# An antibody Fv against a Bacillales helix-turn-helix regulator

A helical glutamate stands out at this site on a helix-turn-helix transcriptional regulator from Bacillales: in the starting Fv, three consecutive heavy-chain residues hydrogen bond to it through their backbones. Every structure and outcome here is computed, and no binding has been measured.

Target: MKNEALITARKNNGLTQEKLALKLEYSKATVSNWENGYSNPSLSDAFKVSEILNEDINVLFSDLKVQVQCTSSFLSNSEAI

Starting design: VH: EVQLVESGGGLVQPGGSLRLSCAASGFTFSSRTMHWVRQAPGKGLEWVSAILMITGSTYYADSVKGRFTISRDNSKNTLYLQMNSLRAEDTAVYYCARMSSDYFTRSRGLDVWGQGTLVTVSS VL: DIQMTQSPSSLSASVGDRVTITCQASQDIRKYLNWYQQKPGKAPKLLIYDASKLQTGVPSRFSGSGSGTDFTFTISSLQPEDIATYYCQQSNNYPFTFGQGTKVEIK

Modelled complex:
């Protein structure tokens, strides 16, 4: 299943798969696999992609939503900076 | 109180170098993307550079690429701008600025600014 | 790079007047447009982010609207302390870019 949110966000930033991969220090194939649904990024890589693309991680990676929500709740409970 | 304080400005000859510093206090420095913005005397604002908080990726205006280097030292709460091969057109007040976004907030405004430090590039 | 064009370059208005400044992007920047106020001798101050959201502590007479390429900044009732230069800035893509500024004066 293609990740259309990721594809759209990358294109809105004027980036090719290759240029995005370079910013992440990964191969073009890695970004392509994420976009085509053949693999998911780690939570750490998802945060990096969210930062580079200036998009909400929950918009980009809905499959990671539960993990991100848990992290967010922890930070909120500790009165995150 | 949230503060940014620039230092290191001064008079330098063309071709010279300067390093600007920006001391941050009152917030978690490591959790914020930081920017440099400059303003030539009597002119508008020009974005110069940014360093991202998670990836550490750096971005530069075309006018400074290859000559300026943004960096940060999170242990000292300090942002830096190394300026090499300076030209007359680099004369400006240099501001450091904090972007409002953090891990979860996608706000992209520059919500805190320092007072600026003047760099003059002149023979 | 995304070019940002502000209109007008300067304006004069009376206290109490509605003031409108426009900003046009050279390509679609969605809602990622900020507005700053800069008074003489001072650092810029963020007023509006994400095209229309008011920064904390900013008076409600300031507002913004628009999306895509065309954006508007409004001061509903100009006050003497609003004498400043106003800048738009796109934050959709790096490098971020500013408009050239609009100087606002009191008649």
């Amino acid at each position: 299943m293609k990740n259309e949110a990721l594809i759209t966000a990358r294109k809105n930033n004027g980036l090719t798969q290759e240029k995005l991969a370079l910013k992440l220090e990964y191969s073009k194939a890695t970004v392509s696999n994420w976009e085509n649904g053949y693999s998911n990024p780690s939570l750490s890589d998802a945060f990096k992609v969210s930062e580079i693309l200036n998009e909400d991680i929950n918009v980009l990676f809905s499959d990671l939503k539960v993990q991100v929500q848990c992290t967010s709740s922890f930070l909120s409970n500790s009165e995150a900076i | 109180e949230v503060q940014l304080v620039e230092s290191g400005g001064g008079l330098v000859q063309p071709g010279g170098s300067l390093r600007l510093s920006c001391a941050a206090s009152g917030f978690t420095f490591s959790s914020r993307t930081m920017h440099w913005v400059r303003q030539a005397p009597g002119k508008g604002l020009e974005w110069v550079s940014a360093i991202l908080m998670i990836t550490g990726s750096t971005y530069y205006a075309d006018s400074v690429k290859g000559r300026f280097t943004i960096s940060r030292d999170n242990s000292k709460n300090t942002l830096y701008l190394q300026m090499n091969s300076l030209r007359a057109e680099d004369t400006a007040v240099y501001y450091c600025a904090r972007m409002s976004s953090d891990y979860f907030t996608r706000s992209r405004g520059l919500d805190v600014w320092g007072q600026g430090t003047l760099v003059t590039v002149s023979s | 790079d995304i070019q940002m064009t502000q209109s007008p370059s300067s304006l004069s208005a009376s206290v109490g007047d509605r003031v409108t400044i426009t900003c046009q992007a050279s390509q679609d920047i969605r809602k990622y447009l900020n507005w700053y106020q800069q008074k003489p001798g001072k650092a810029p101050k963020l007023l509006i982010y994400d095209a229309s959201k008011l920064q904390t502590g900013v008076p409600s007479r300031f507002s913004g609207s628009g999306s895509g390429t065309d954006f508007t900044f409004t001061i509903s009732s100009l006050q003497p302390e609003d004498i400043a230069t106003y800048y738009c800035q796109q934050s959709n893509n790096y490098p971020f870019t500013f408009g050239q500024g609009t100087k606002v004066e009191i008649k």

HC and LC mark the binder's heavy and light chains, and numbering is sequential along each chain.

The glutamate is target E51, held by HC M53, I54 and T55 of CDR-H2, with HC L52 packed alongside. HC F104 rests on target F47, V68, T71, S72 and L75. HC R106, HC R108 and LC R30 meet the target's N54–D56 loop, while HC Y59 reaches target K23 and LC N93 the backbone of target N12.

## The helical face and its edges

HC L52I+F104L with LC N92T scores below the starting design and has no reliable pose. HC F104 covers a broad, largely hydrophobic patch, which a smaller leucine may fill poorly. However, the residue against target E51 changes too, as does one grazing target N13 and N54, so the cause stays open.

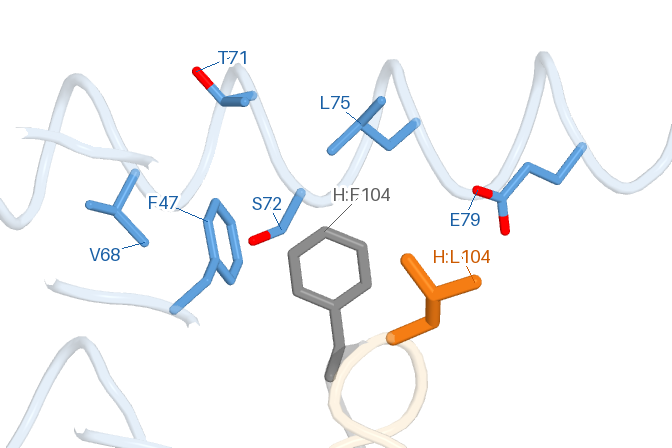
HC F104L beside target F47, V68 and L75, with the old side chain gray, the new one orange and target residues blue. These views use one predicted model apiece and draw its polar contacts as dashes; the text follows the consensus of the predictions, so the two can differ.

With HC T55S+Y103L, predicted binding is stronger, and this mutant becomes the current lead. HC L103 packs against target F47, which the tyrosine only brushed, so a compact nonpolar side chain seems to suit that ring. HC S55 keeps both the backbone and hydroxyl hydrogen bonds to target E51. Nearby, HC L52 gains contact with target I52 and HC S57 bonds to the backbone of target K23, while HC R108 loses its bond to the target N54 backbone. Either substitution could account for the gain.

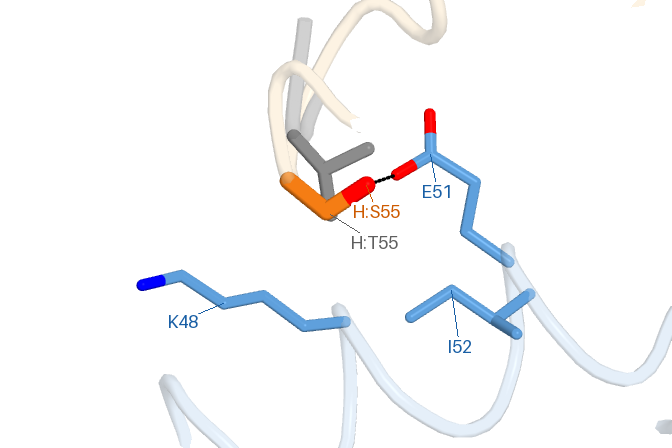
HC T55S with target K48, E51 and I52.

HC S57L+Y59S with LC R30Q scores far below the current lead. It removes the serine's bond to the target K23 backbone, the tyrosine's packing on that lysine, and a positive charge near target E55. No dependable pose emerges to show which loss matters.

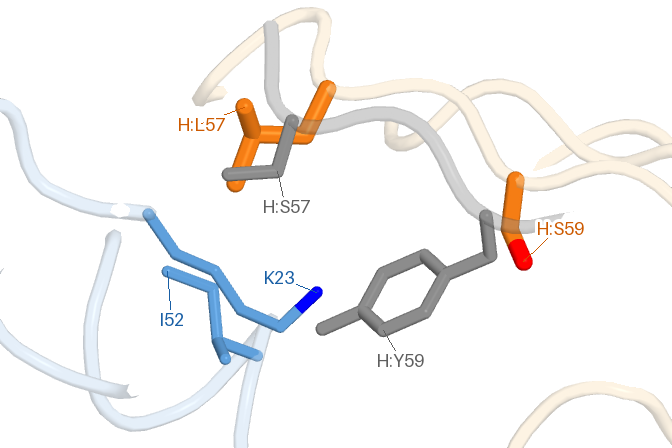
HC S57L+Y59S near target K23 and I52.

Predicted binding is weaker for HC S55N+R106L with LC N93A, whose placement on the target is uncertain. In the lead, HC S55 offers its hydroxyl to target E51, HC R106 lies along target N54 and E55, and LC N93 bonds to the backbone of target N12. Leucine is plausibly a poor match for that acidic loop, but all three polar contacts are disturbed together.

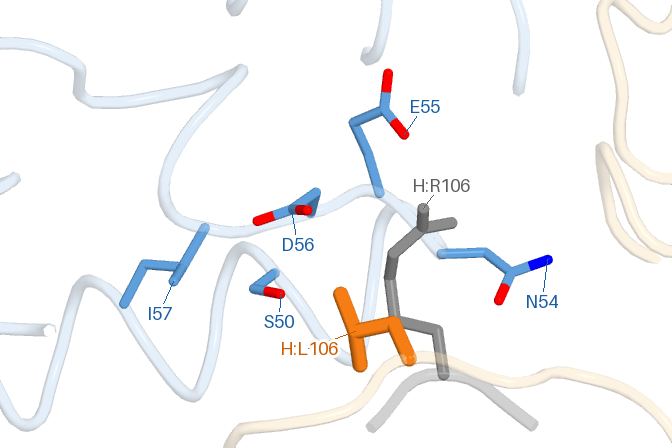
HC R106L beside target N54, E55 and D56.

HC L52Y+S57T also scores below the lead, without a settled pose. HC L52 fits against target E51 and I52, where a rigid aromatic ring may be hard to accommodate. Threonine retains a hydroxyl, but whether it still reaches the target K23 backbone is unknown.

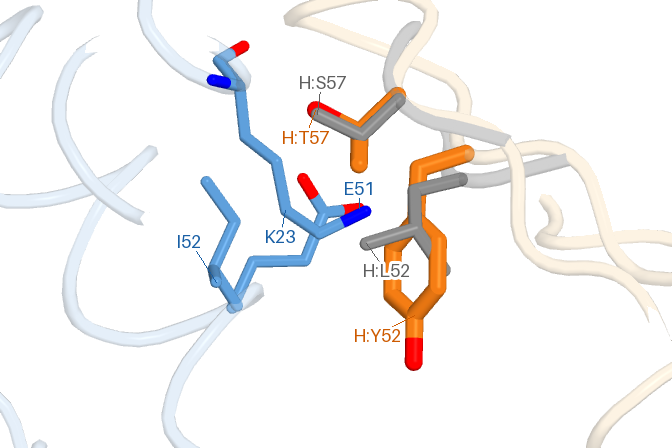
HC L52Y+S57T laid onto the earlier design's pose, with target K23, E51 and I52.

For HC I54H with LC Y32Q+K53R, predicted binding is much weaker and the pose is unresolved. HC I54 packs on target K48 and E51 while its backbone bonds to the glutamate, and a polar ring may suit that spot less well. The replaced LC residues have little or no target contact, which makes the histidine the likeliest cause, though it is not tested alone.

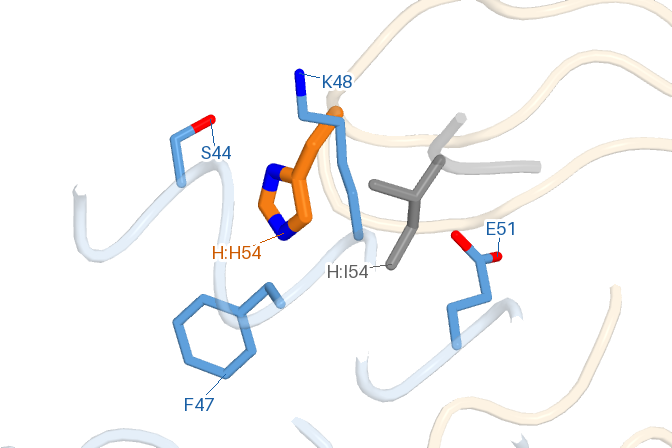
HC I54H among target F47, K48 and E51.

## The loop at target N54

HC R108N scores level with the current lead and is not kept. Asparagine preserves a hydrogen bond to target N54 but gives up the arginine's packing there, while the backbones of LC S91 and N92 gain bonds to the same residue. The exchange appears even, suggesting that this position does not need a positive charge.

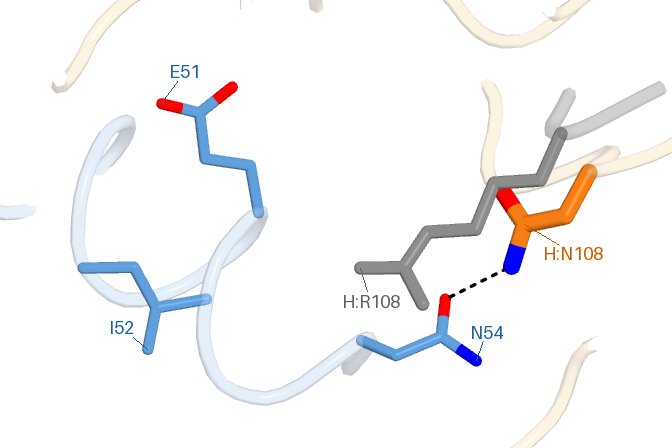
HC R108N with target E51, I52 and N54.

HC S107W with LC Y32R+N92R leaves predicted binding about the same, so the lead stays. The pose shifts: LC R32 bonds to the backbone of target N54, and the LC S91 and R92 backbones also bond to that residue. HC Y59 gains a bond to the target I52 backbone and HC F104 reaches target I57, but the tryptophan finds no lasting contact. HC R106 loses its packing on target N54 and E55, which may cancel the gains.

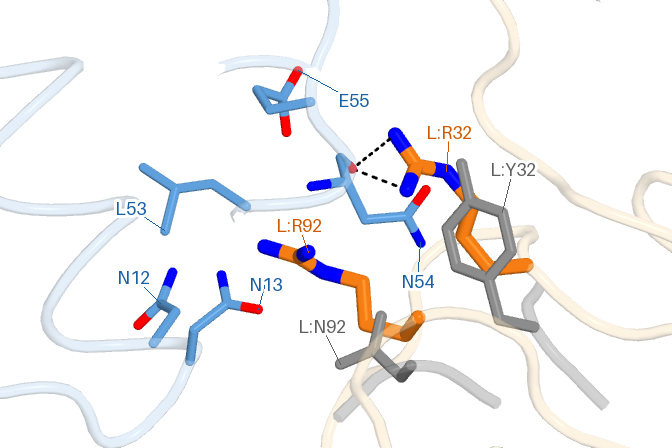
LC N92R+Y32R near target N13, N54 and E55.

## CDR-H2 along the E51 helix

HC I54L scores above the current lead and replaces it. The backbone bond and packing on target E51 persist, while the side chain trades target K48 for F47. Moving the branch one carbon outward apparently gives it a better hydrophobic partner. The LC N92 backbone also picks up a bond to target N54, and the gain belongs to this single substitution.

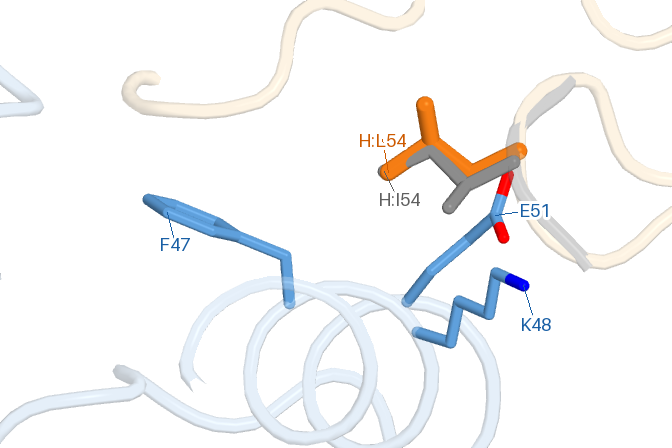
HC I54L with target F47, K48 and E51.

Predicted binding is far weaker with HC S55T and LC Y32D+N92Y, and no trustworthy pose results. Threonine already bonded to target E51 in the starting design, so suspicion falls more on the LC pair. Aspartate brings negative charge toward the target's acidic loop, and tyrosine adds bulk where the LC N92 backbone meets target N54. Neither explanation is isolated.

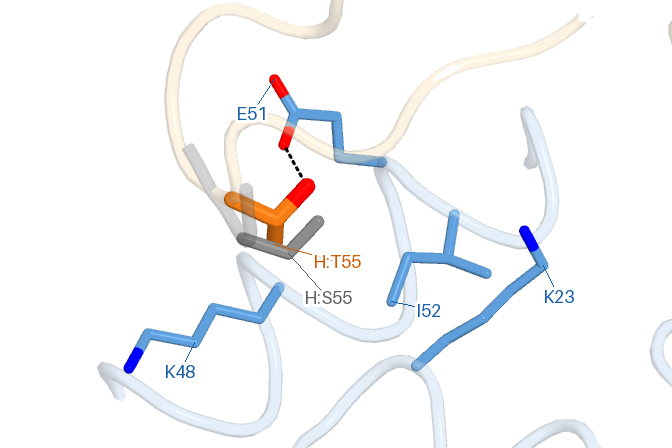
HC S55T beside target K48, E51 and I52.

HC L52R+L54G+D102Q scores far below the lead and cannot be placed with confidence. Glycine removes the leucine packed on target F47 and may loosen the loop holding target E51, while arginine puts a long, charged side chain where leucine meets target E51 and I52. Any benefit from removing the HC D102 charge near target E79 is hidden.

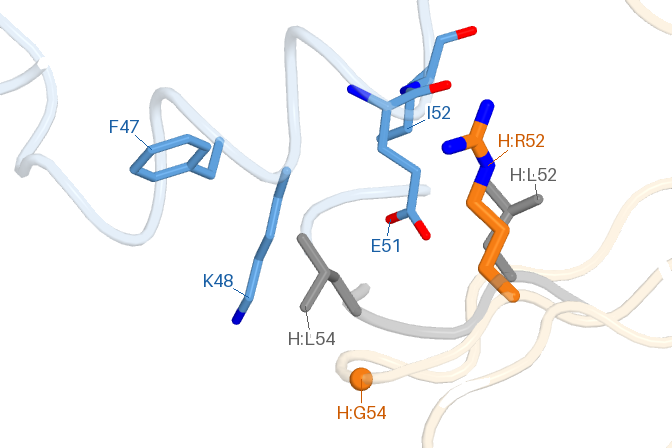
HC L52R+L54G laid onto the earlier design's pose, with target F47, E51 and I52.

HC M53A+S57L+R108N gives stronger predicted binding and is carried forward. HC A53 keeps the backbone bond to target E51, which needs no long side chain. HC L57 exchanges the serine's hydrogen bond for packing on both target K23 and I52, and HC N108 bonds to target N54. As the pose shifts, the HC R106 backbone bonds to target D56 and the LC S91 backbone to target N54, while HC L52, S55 and Y59 each lose some packing.

The credit cannot be divided, though HC R108N was neutral alone. HC S57L also appeared in a mutant that scored far below its lead, so that drop probably involved its companions, HC Y59S and LC R30Q.

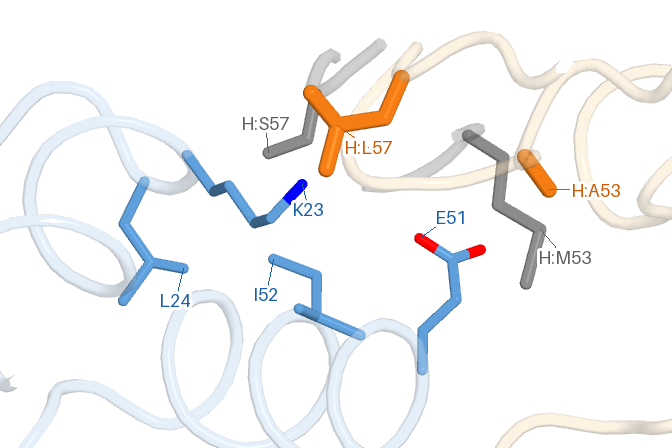
HC S57L+M53A with target K23, E51 and I52.

## The acidic residues and the F47 patch

HC F29L+S100M with LC Y32R scores above the current lead and takes its place. Where tyrosine only grazed target N54, LC R32 packs on it, bonds to its backbone and forms a salt bridge with target E55. LC R30 loses its bond to that backbone, and HC F104 gains contact with target V68. Neither HC substitution touches the target steadily, making the arginine the likeliest contributor. In the earlier, neutral mutant it made no salt bridge, so its value may depend on the pose.

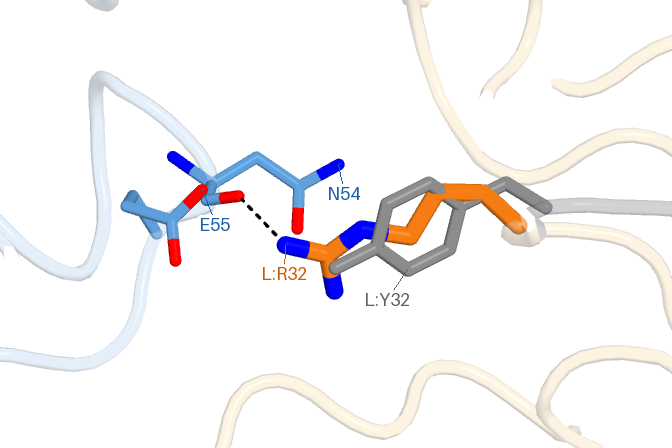
LC Y32R beside target N54 and E55.

Predicted binding is stronger with HC L52Q+M99E and LC S52T, which becomes the current lead. HC Q52 keeps the packing on target E51 and adds a hydrogen bond to its backbone. A flexible, neutral amide may fit where isoleucine, tyrosine and arginine, each tried with other substitutions, accompanied lower scores. HC E99 and LC T52 make no persistent target contact, although indirect effects remain possible.

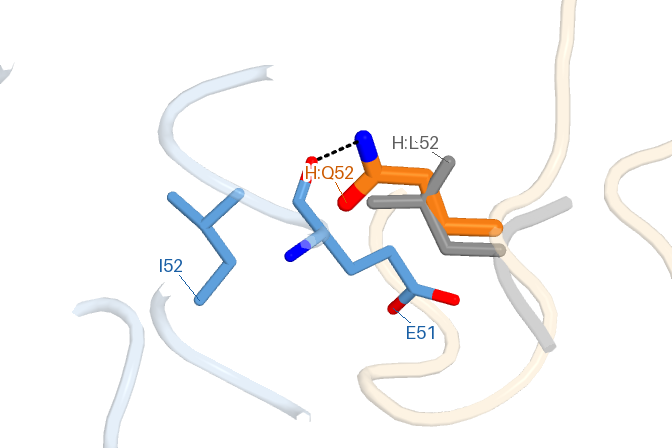
HC L52Q with target E51 and I52.

HC S31D+L57S+L103Y scores below the lead and is set aside. HC S57 only skims target K23 and I52, HC Y103 loses the leucine's close packing on target F47 and L75, and HC D31 stays clear of the target. New contacts from HC F104 to target I57, HC R106 to target S50 and LC R32 to target N54 do not compensate. The result supports the two leucines as a pair without ranking them.

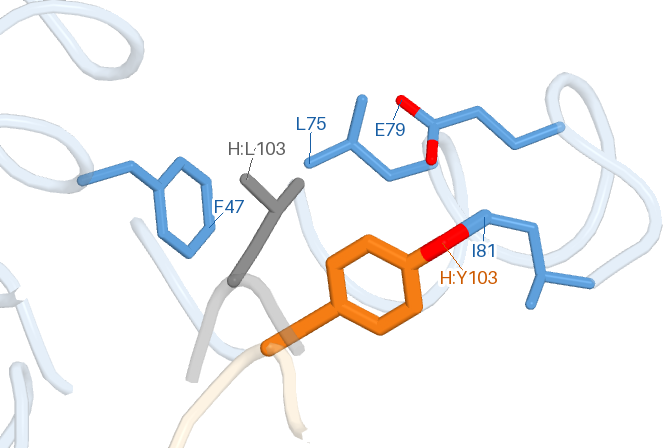
HC L103Y near target F47, L75 and E79.

## The interface as a whole

The best design carries HC F29L+L52Q+M53A+I54L+T55S+S57L+M99E+S100M+Y103L+R108N and LC Y32R+S52T. It scores far above the start, and its predicted interface is confident.

Best design: VH: EVQLVESGGGLVQPGGSLRLSCAASGFTLSSRTMHWVRQAPGKGLEWVSAIQALSGLTYYADSVKGRFTISRDNSKNTLYLQMNSLRAEDTAVYYCAREMSDLFTRSNGLDVWGQGTLVTVSS VL: DIQMTQSPSSLSASVGDRVTITCQASQDIRKRLNWYQQKPGKAPKLLIYDATKLQTGVPSRFSGSGSGTDFTFTISSLQPEDIATYYCQQSNNYPFTFGQGTKVEIK

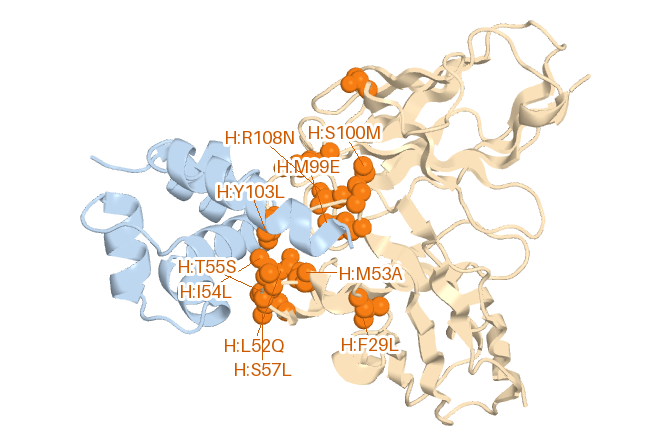
The whole complex, with the target pale blue, the binder pale orange and side chains that differ from the start as orange spheres.

The predictions favor a CDR-H2 that holds target E51 through the backbones of HC 53–55, with a small hydroxyl at HC 55 and a neutral amide at HC 52. They also favor hydrophobic cover on either side: leucines at HC 54 and 103 and phenylalanine at HC 104 around target F47, and leucine at HC 57 against target K23 and I52. HC I54L is the only gain shown in isolation.

At the target's N54–D56 loop, the modelled preference is polar and positive. Arginines at LC 30 and 32 pair with target E55, HC R106 lies along the loop, and HC N108 joins the LC 91 and 92 backbones in bonding to target N54. LC N93 ties in the backbone of target N12.

With less certainty, since these substitutions come in groups, the predictions argue against an aromatic or charged residue at HC 52, glycine or histidine at HC 54, a smaller side chain at HC 104, and removing positive charge or adding negative charge near target E55.